The binder covers a largely nonpolar helical face of its target, along with neighboring loops and some charged side chains at the rim. That target is a small CPxCG-related zinc finger protein from Pseudobacteriovorax antillogorgiicola, and the binder is a 94-residue minibinder that meets it with helices 1 and 3.

Target sequence: MTCPRCQMDGKLKKRPFGEQAIAALVVWGELDQRLVDQPICEDCYEELRETLIERESEIPNAAQTVGQAS

Starting binder sequence: QQQQQQQEQRQALQIIFNYFRNTKQLYEELEEEEEEEEEDEEELIKQAEEFIQSIAQSFPNPELAEKVITVVKILIIRRIKLKKLLKKKKKKKN

A model of the two together, with the target as the first chain:
């Protein structure tokens, strides 16, 4: 099956990201909003996951106490 | 430009996260009143659209504003769908 994110043939799996991860990936332009609920290949999933880890410092801690410190 | 774009993206994420944090109580109150859930869902969507329009005026970048609007809509719909699935599971047990 063809991955909608990378256009490569492979096995697609629907692996849900959390709400904060989805928002970050879409805002960063790493994940098209049309693909949020669609299955993607494992390589695309791992790439998105690595991006979330690499850019974790750019994700605000709004659910915690970030508004008090900043 | 990349640094300015990252700063705008961080601000957009902060606004999105604050919105969902501040509205968490509203979704929990909807579970308490079973008879009015469909009307409450439409009111939640209307309030989200009004909030989204106010956010769009805060961002000078229209592409970023559109992404913020779309993400908020997607996440609200997912919360509503999850609530409906949990309600069906409760009724099935009865």
């Amino acid at each position: 099956m063809t991955c909608p994110r990378c256009q490569m043939d492979g096995k697609l799996k629907k692996r849900p990201f959390g709400e904060q991860a989805i928002a970050a990936l879409v805002v960063w332009g790493e994940l098209d909003q049309r693909l949020v609920d669609q299955p993607i290949c494992e390589d695309c999933y791992e790439e998105l996951r690595e991006t979330l880890i690499e850019r974790e410092s750019e994700i605000p801690n709004a659910a915690q106490t970030v508004g008090q410190a900043s | 430009q990349q640094q300015q774009q990252q700063q705008e993206q961080r601000q957009a994420l902060q606004i999105i996260f604050n919105y969902f944090r501040n509205t968490k109580q509203l979704y929990e109150e909807l579970e308490e009143e079973e008879e009015e859930e469909e009307e409450d869902e439409e009111e939640l969507i209307k309030q989200a659209e009004e909030f989204i329009q106010s956010i769009a005026q805060s961002f000078p970048n229209p592409e970023l504003a559109e992404k913020v609007i779309t993400v908020v809509k997607i996440l609200i719909i997912r919360r509503i769908k999850l609530k409906k699935l949990l309600k069906k599971k409760k009724k099935k047990k009865n």

All structures and binding outcomes here are computed, not measured. Each design mutates the reference, the best binder so far, and is compared with it.

What happens with Ile16Met + Lys67Glu? In the starting binder, Ile16 on helix 1 rests on target Ala23, and Lys67 on helix 3 lies against target Val26.

Prediction: The pair is computed to be unfavorable, and no reliable bound arrangement emerges. An acid may suit the nonpolar valine poorly, but either mutation could be responsible.

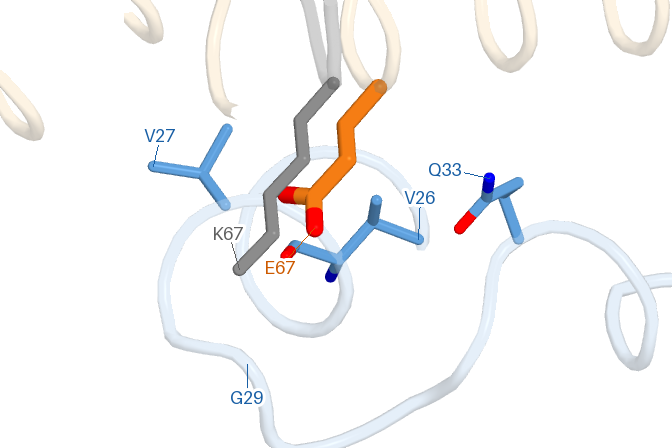
Lys67Glu near target Val26, Val27 and Gln33, with the old side chain gray, the new one orange and target residues blue. Here and below, any dashes link polar atoms that lie close in one sampled model; the text follows the consensus of the predictions, so the two can differ.

How does Ala12Ser + Arg21Phe fare? On helix 1, Ala12 sits against target Val27, while Arg21 only grazes target Gln64.

Prediction: The design scores level with the reference, which stays. Ser12 keeps the Val27 contact and Phe21 finds target Val66, but binder Arg10 loses its hydrogen bond to the backbone of target Ser57. Gain and loss may cancel.

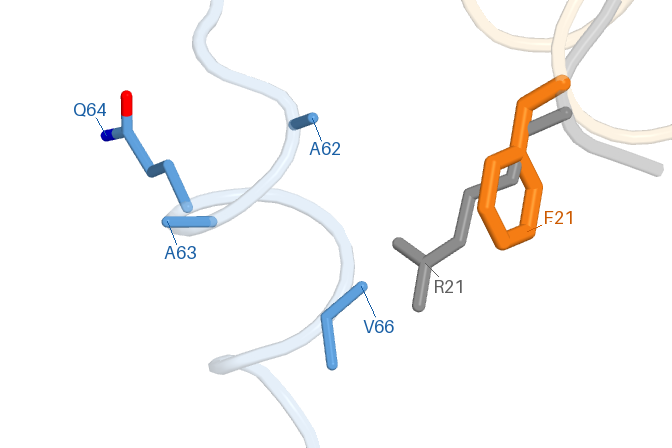
Arg21Phe with target Gln64 and Val66.

What about Gln6Arg + Gln9Ile + Ile76Val? Gln6 brushes target Glu58. Gln9 lies on target Val27 and Trp28, hydrogen bonding to the Val27 backbone and to target Arg55. Ile76, on helix 3, has no lasting target contact.

Prediction: The modelled interface improves, and this design becomes the reference. Arg6 settles against Glu58, Ile9 only skims Val27 and Trp28, and Val76 stays clear. Binder Lys67 and Arg78 gain contacts with target Val27 and Ile22, respectively, while binder Arg10 loses its Ser57 bond and Ile16 leaves target Ala23. A positive charge beside Glu58 plausibly helps, though no mutation is tested alone.

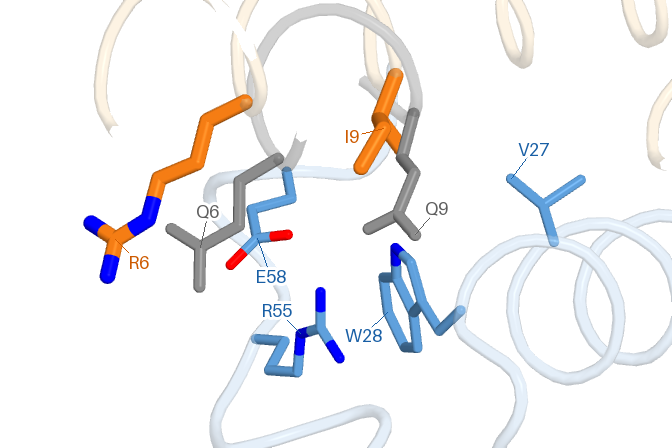
Gln9Ile and Gln6Arg with target Val27, Trp28, Arg55 and Glu58.

What follows from Gln14Gly + Lys87Ala? Gln14 leans on target Pro60, and Lys87 makes no persistent contact.

Prediction: This design scores above the reference and replaces it, so both mutations carry forward. Gly14 hardly reaches Pro60, and Ala87 remains off the interface. The contacts do not explain the gain.

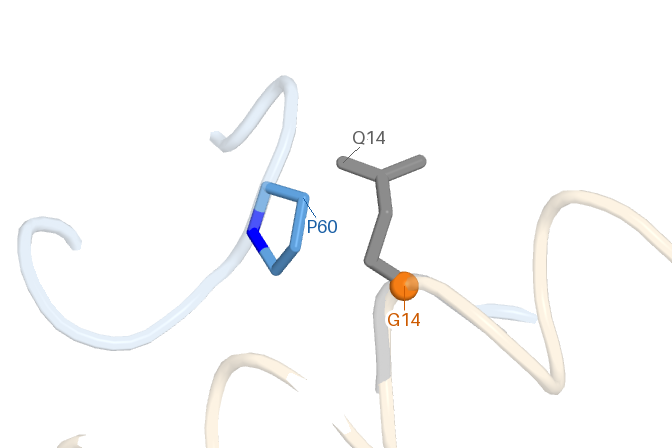
Gln14Gly beside target Pro60.

Where does Phe17Ala + Leu64Ile + Arg79Gln lead? Binder Phe17 nestles against target Gln20, Ile59 and Pro60. Leu64 grazes target Val27, and Arg79 forms a salt bridge with target Glu19.

Prediction: The modelled interface deteriorates sharply. Ala17 retains Gln20 and Pro60 but loses Ile59, Ile64 makes no lasting contact, and Gln79 offers Glu19 only a hydrogen bond. Losing both an aromatic surface and a charge pair probably accounts for the drop, in unknown shares.

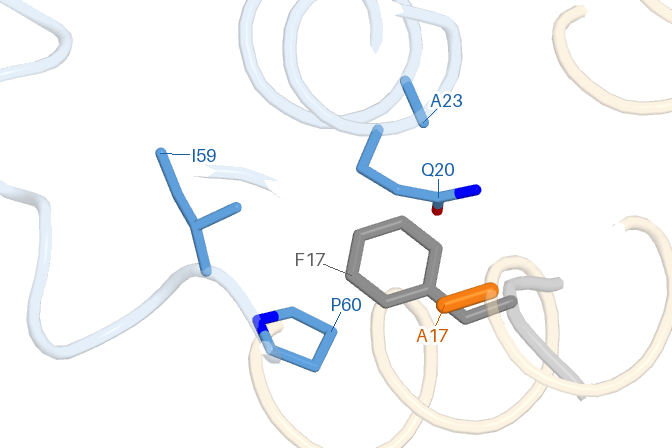
Phe17Ala with target Gln20, Ile59 and Pro60.

How does Ile9Val + Leu75Tyr compare? Ile9 skims target Val27 and Trp28, and Leu75 lies against target Glu19 and Ile22.

Prediction: It scores below the reference. Val9 rests on Val27, while Tyr75 keeps Glu19 but loses Ile22. Several other contacts shift, and binder Lys67 gives up the hydrogen bond it makes in the reference to the Val27 backbone. Tyrosine may fit this spot less well than leucine.

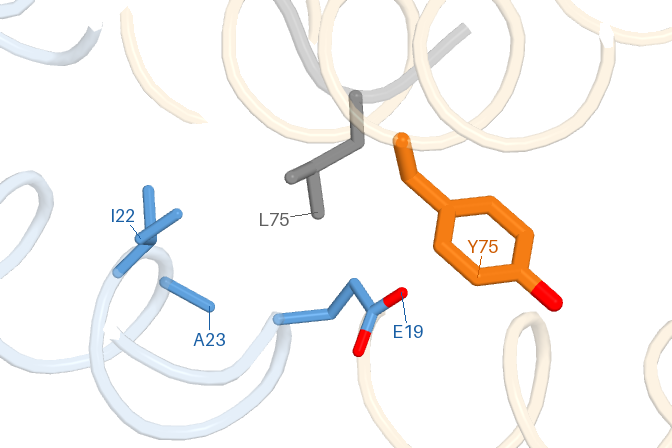
Leu75Tyr with target Glu19, Ile22 and Ala23.

And Val71Glu + Leu75Tyr? Val71 covers target Ala23 and Val26, one helical turn from where Leu75 meets target Glu19 and Ile22.

Prediction: This combination is computed to be strongly unfavorable, with no dependable complex. Since the previous design still docks with Tyr75, suspicion falls on Glu71, which would bury a charge against nonpolar side chains.

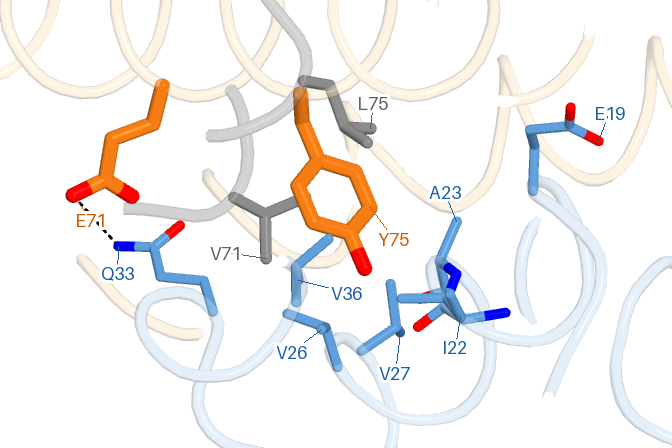
Leu75Tyr and Val71Glu with target Glu19, Ile22, Ala23 and Val26.

What does Arg10Thr + Arg78Phe do? Arg10 lies along target Glu58 and Pro60. Arg78 touches target Ile22, forms a salt bridge with target Asp37 and hydrogen bonds to the backbone of target Phe17.

Prediction: The design falls far below the reference, and its placement is uncertain. Both mutations remove a positive charge beside an acid, and phenylalanine cannot make the polar bonds of Arg78, so either could be costly.

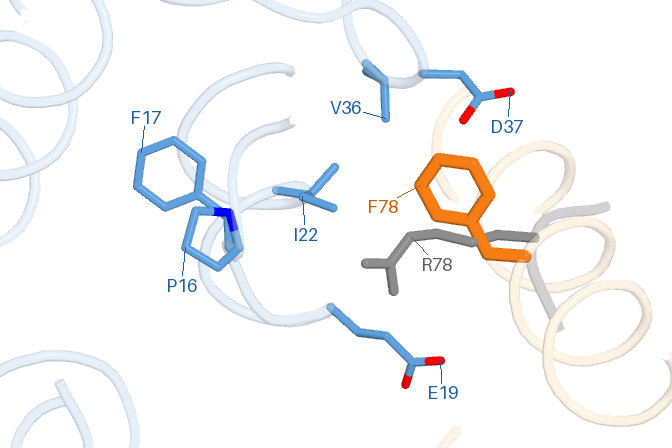
Arg78Phe with target Phe17, Ile22 and Asp37.

What is the effect of Leu13Phe + Leu64Phe? Leu13 sits among target Ala23, Ala24, Val27 and Pro60, while Leu64 just reaches Val27.

Prediction: The modelled interface deteriorates greatly. Phe13 loses Ala23 and spreads onto target Trp28, Glu58 and Ile59, and Phe64 presses on Val27. Binder Arg10 loses Pro60, Lys67 loses Val27, and Arg6 approaches the like charge of target Arg55. The rings may add contacts at the expense of the surrounding fit.

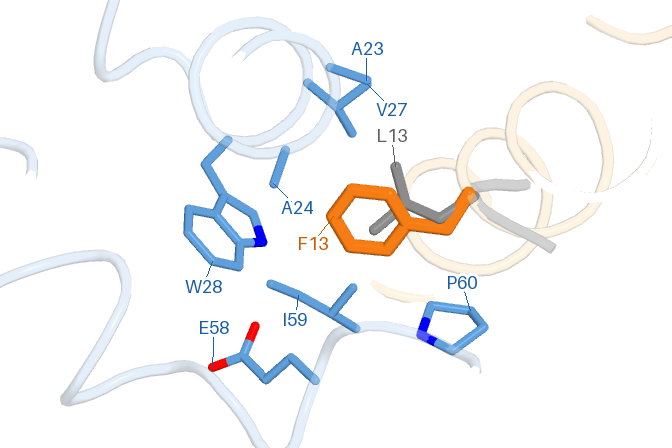
Leu13Phe with target Ala23, Ala24, Val27, Trp28 and Pro60.

How do things stand after Gly14Ser + Ile74Val? Gly14 is in slight contact with target Pro60, and Ile74 rests on target Gln33 and Val36.

Prediction: The computed outcome is essentially unchanged, and neither mutation is kept. Ser14 lies against Pro60, and Val74 keeps both partners, suggesting that the extra carbon of isoleucine contributes little.

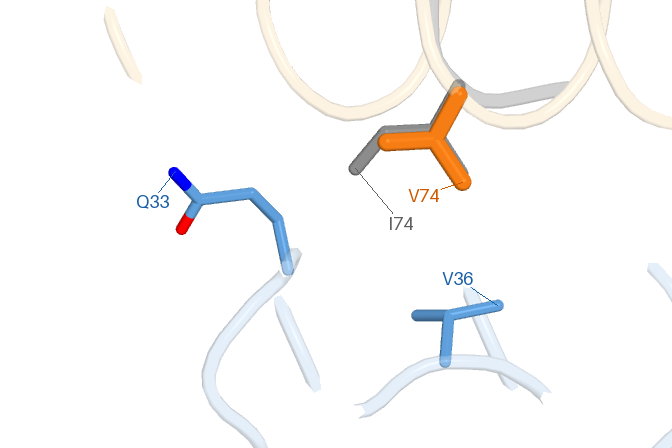
Ile74Val with target Gln33 and Val36.

What comes of Arg21Gln + Val71Ser? Arg21 now brushes target Asn61, and Val71 covers target Ala23 and Val26.

Prediction: The design scores about even with the reference, which stands. Gln21 leaves the target, while Ser71 stays on Val26 and hydrogen bonds to the Ala23 backbone. A small, neutral polar group seems acceptable here, perhaps because it finds a partner.

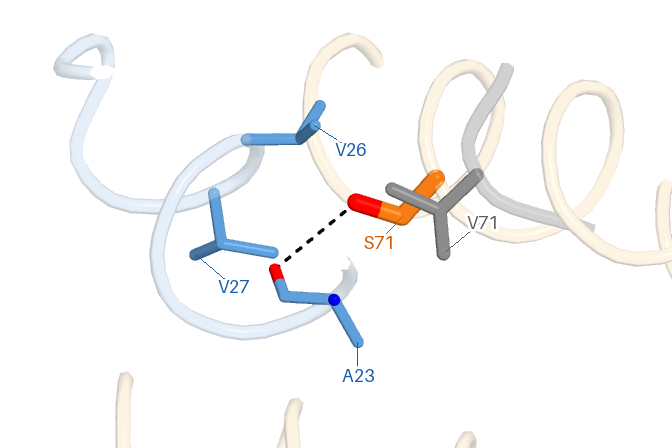
Val71Ser with target Ala23, Val26 and Val27.

What should we expect of Arg10Gln + Arg79Glu? Arg10 runs along target Glu58 and Pro60, and Arg79 pairs with target Glu19.

Prediction: The mutations are computed to be highly unfavorable, leaving no credible docking. Glu79 would face another acid, probably turning attraction into repulsion, while Gln10 removes the positive charge beside Glu58.

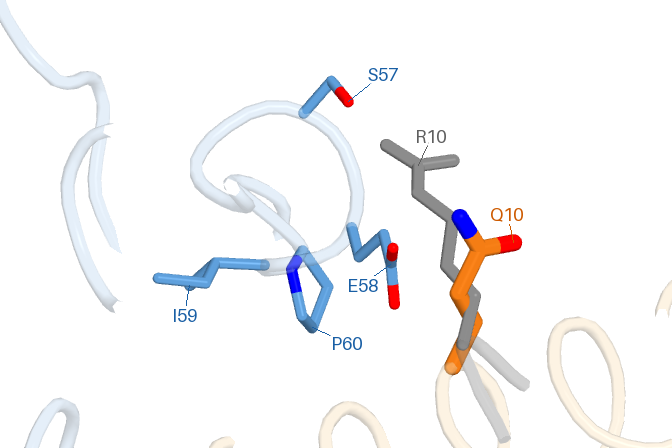
Arg10Gln with target Ser57, Glu58, Ile59 and Pro60.

How does Ile9Met + Arg78Lys turn out? Ile9 lightly touches target Val27 and Trp28. Arg78 engages target Asp37, Ile22 and the backbone of target Phe17.

Prediction: The modelled interface holds steady, so the reference remains. Met9 lies more fully on Val27 and Trp28. Lys78 keeps the Asp37 salt bridge but drops the other contacts. Charge may be what matters most at 78, although Met9 could be masking a loss.

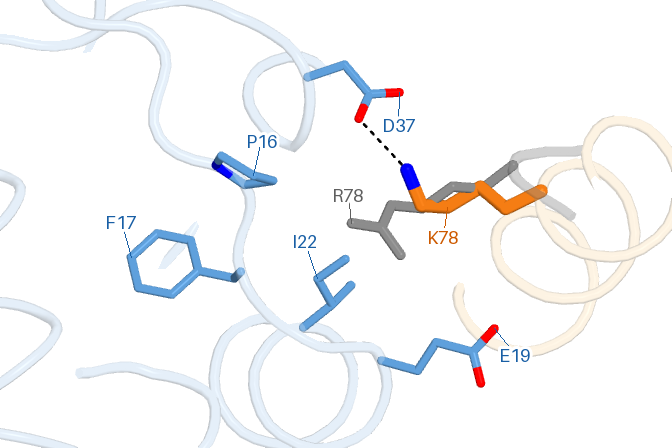
Arg78Lys with target Phe17, Ile22 and Asp37.

What about Arg10Leu + Leu75Asn? Arg10 contacts target Glu58 and Pro60, and Leu75 contacts target Glu19 and Ile22.

Prediction: This design scores far below the reference and has no trustworthy bound position. Leucine lacks a charge to complement Glu58, and asparagine offers Ile22 little nonpolar surface. Each replacement of Arg10 has cost the docking, though always alongside another suspect mutation.

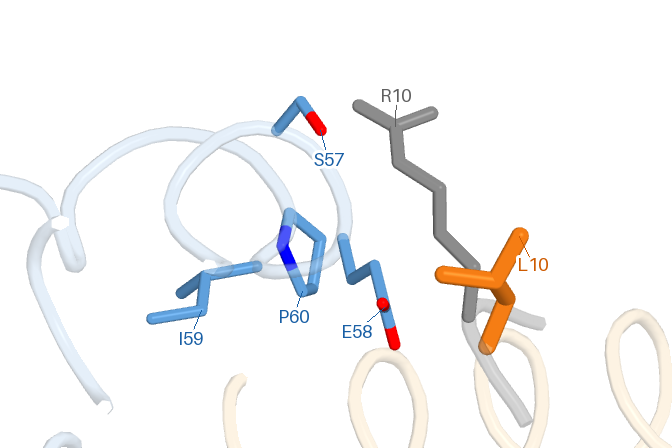
Arg10Leu with target Glu58, Ile59 and Pro60.

What results from Leu13Met + Phe20Leu? Leu13 fits between target Ala23, Ala24, Val27 and Pro60, while binder Phe20 grazes target Glu19.

Prediction: The pair is computed to be unfavorable. Met13 keeps Ala24 and Pro60 and reaches target Trp28, but loses Ala23 and Val27. Leu20 rests on Glu19. Like phenylalanine, methionine at 13 gives up Ala23, hinting that the compact branch of leucine fits best.

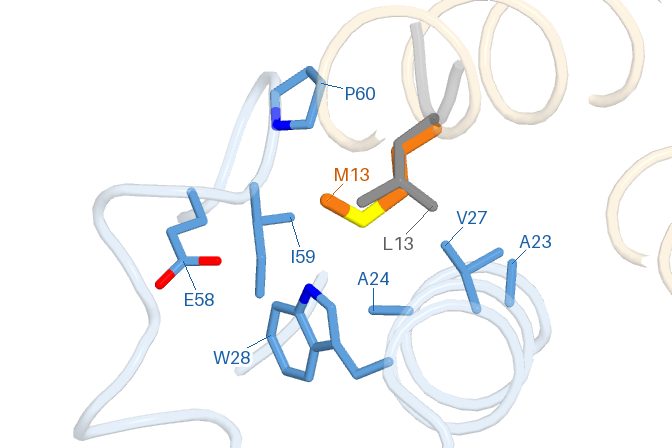
Leu13Met with target Ala23, Ala24, Val27, Trp28 and Pro60.

How does Val71Ala + Ile74Val fare? Val71 lies on target Ala23 and Val26, and Ile74 on target Gln33 and Val36.

Prediction: The modelled interface improves, making this the new reference. Ala71 retains only Val26, and Val74 keeps both partners. Binder Thr70 gains Val26 and Ile9 gains target Glu58, while Lys67 loses its hydrogen bond to target Val27. Smaller side chains may let helix 3 settle more comfortably. The earlier Val74 design made no difference, which points toward Ala71 or the combination.

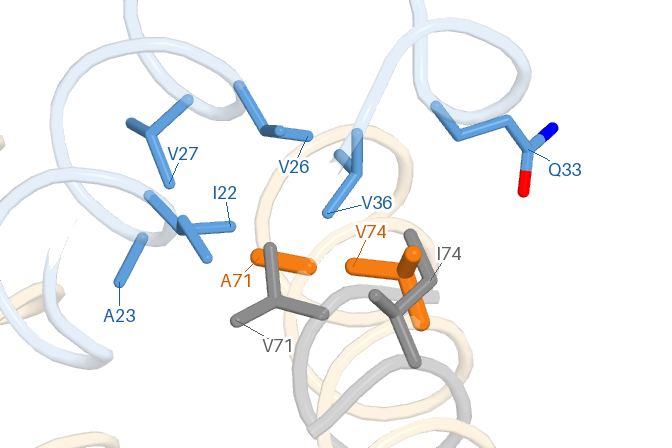
Ile74Val and Val71Ala with target Ala23, Val26, Gln33 and Val36.

What happens with Val68Thr + Lys81Arg? On helix 3, Val68 brushes target Val27, and Lys81 has no stable target contact.

Prediction: The design scores below the reference. Thr68 still brushes Val27, Arg81 forms a salt bridge with target Asp37, and binder Leu75 gains target Ala23. These contacts do not explain the decline, and they show that an added salt bridge need not raise predicted affinity.

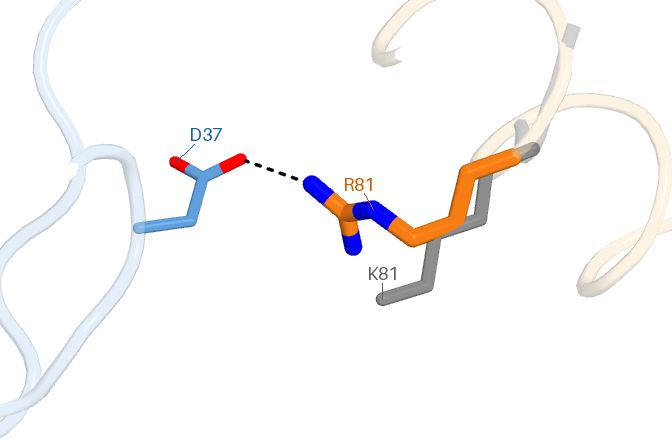
Lys81Arg with target Asp37.

The best design overall carries Gln6Arg + Gln9Ile + Gln14Gly + Val71Ala + Ile74Val + Ile76Val + Lys87Ala. It scores far above the starting binder, and its interface is predicted with confidence.

Final binder sequence: QQQQQRQEIRQALGIIFNYFRNTKQLYEELEEEEEEEEEDEEELIKQAEEFIQSIAQSFPNPELAEKVITAVKVLVIRRIKLKKLLAKKKKKKN

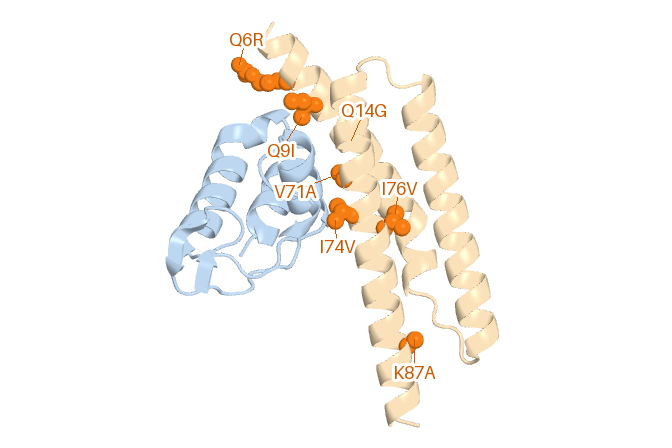
The final complex, with the target pale blue, the binder pale orange and side chains that differ from the start as orange spheres.

So what does this target want? Allowing that mutations were only tried in groups, the predictions favor a snug nonpolar center flanked by positive charges. On binder helix 1, they favor leucine at 13 against target Ala23, Ala24, Val27, Ile59 and Pro60, with phenylalanine at 17 against target Gln20, Ile59 and Pro60. Arginines at 6 and 10 lie beside target Glu58, and Arg10 also hydrogen bonds to the backbone of target Ser57 and Ile59.

On helix 3, they favor a small, uncharged residue at 71 over target Val26, valine or isoleucine at 74 against target Gln33 and Val36, and leucine at 75 against target Ile22. Position 78 suits arginine or lysine for target Asp37, and 79 suits arginine for target Glu19. Binder positions 9, 14 and 21 appear more forgiving.

The predictions argue against acids at binder positions 67, 71 and 79, aromatic rings at 13 and 75, shrinking 17, and removing the positive charge at 10, 78 or 79. Throughout, fit and complementary charge seem to matter more than added contacts.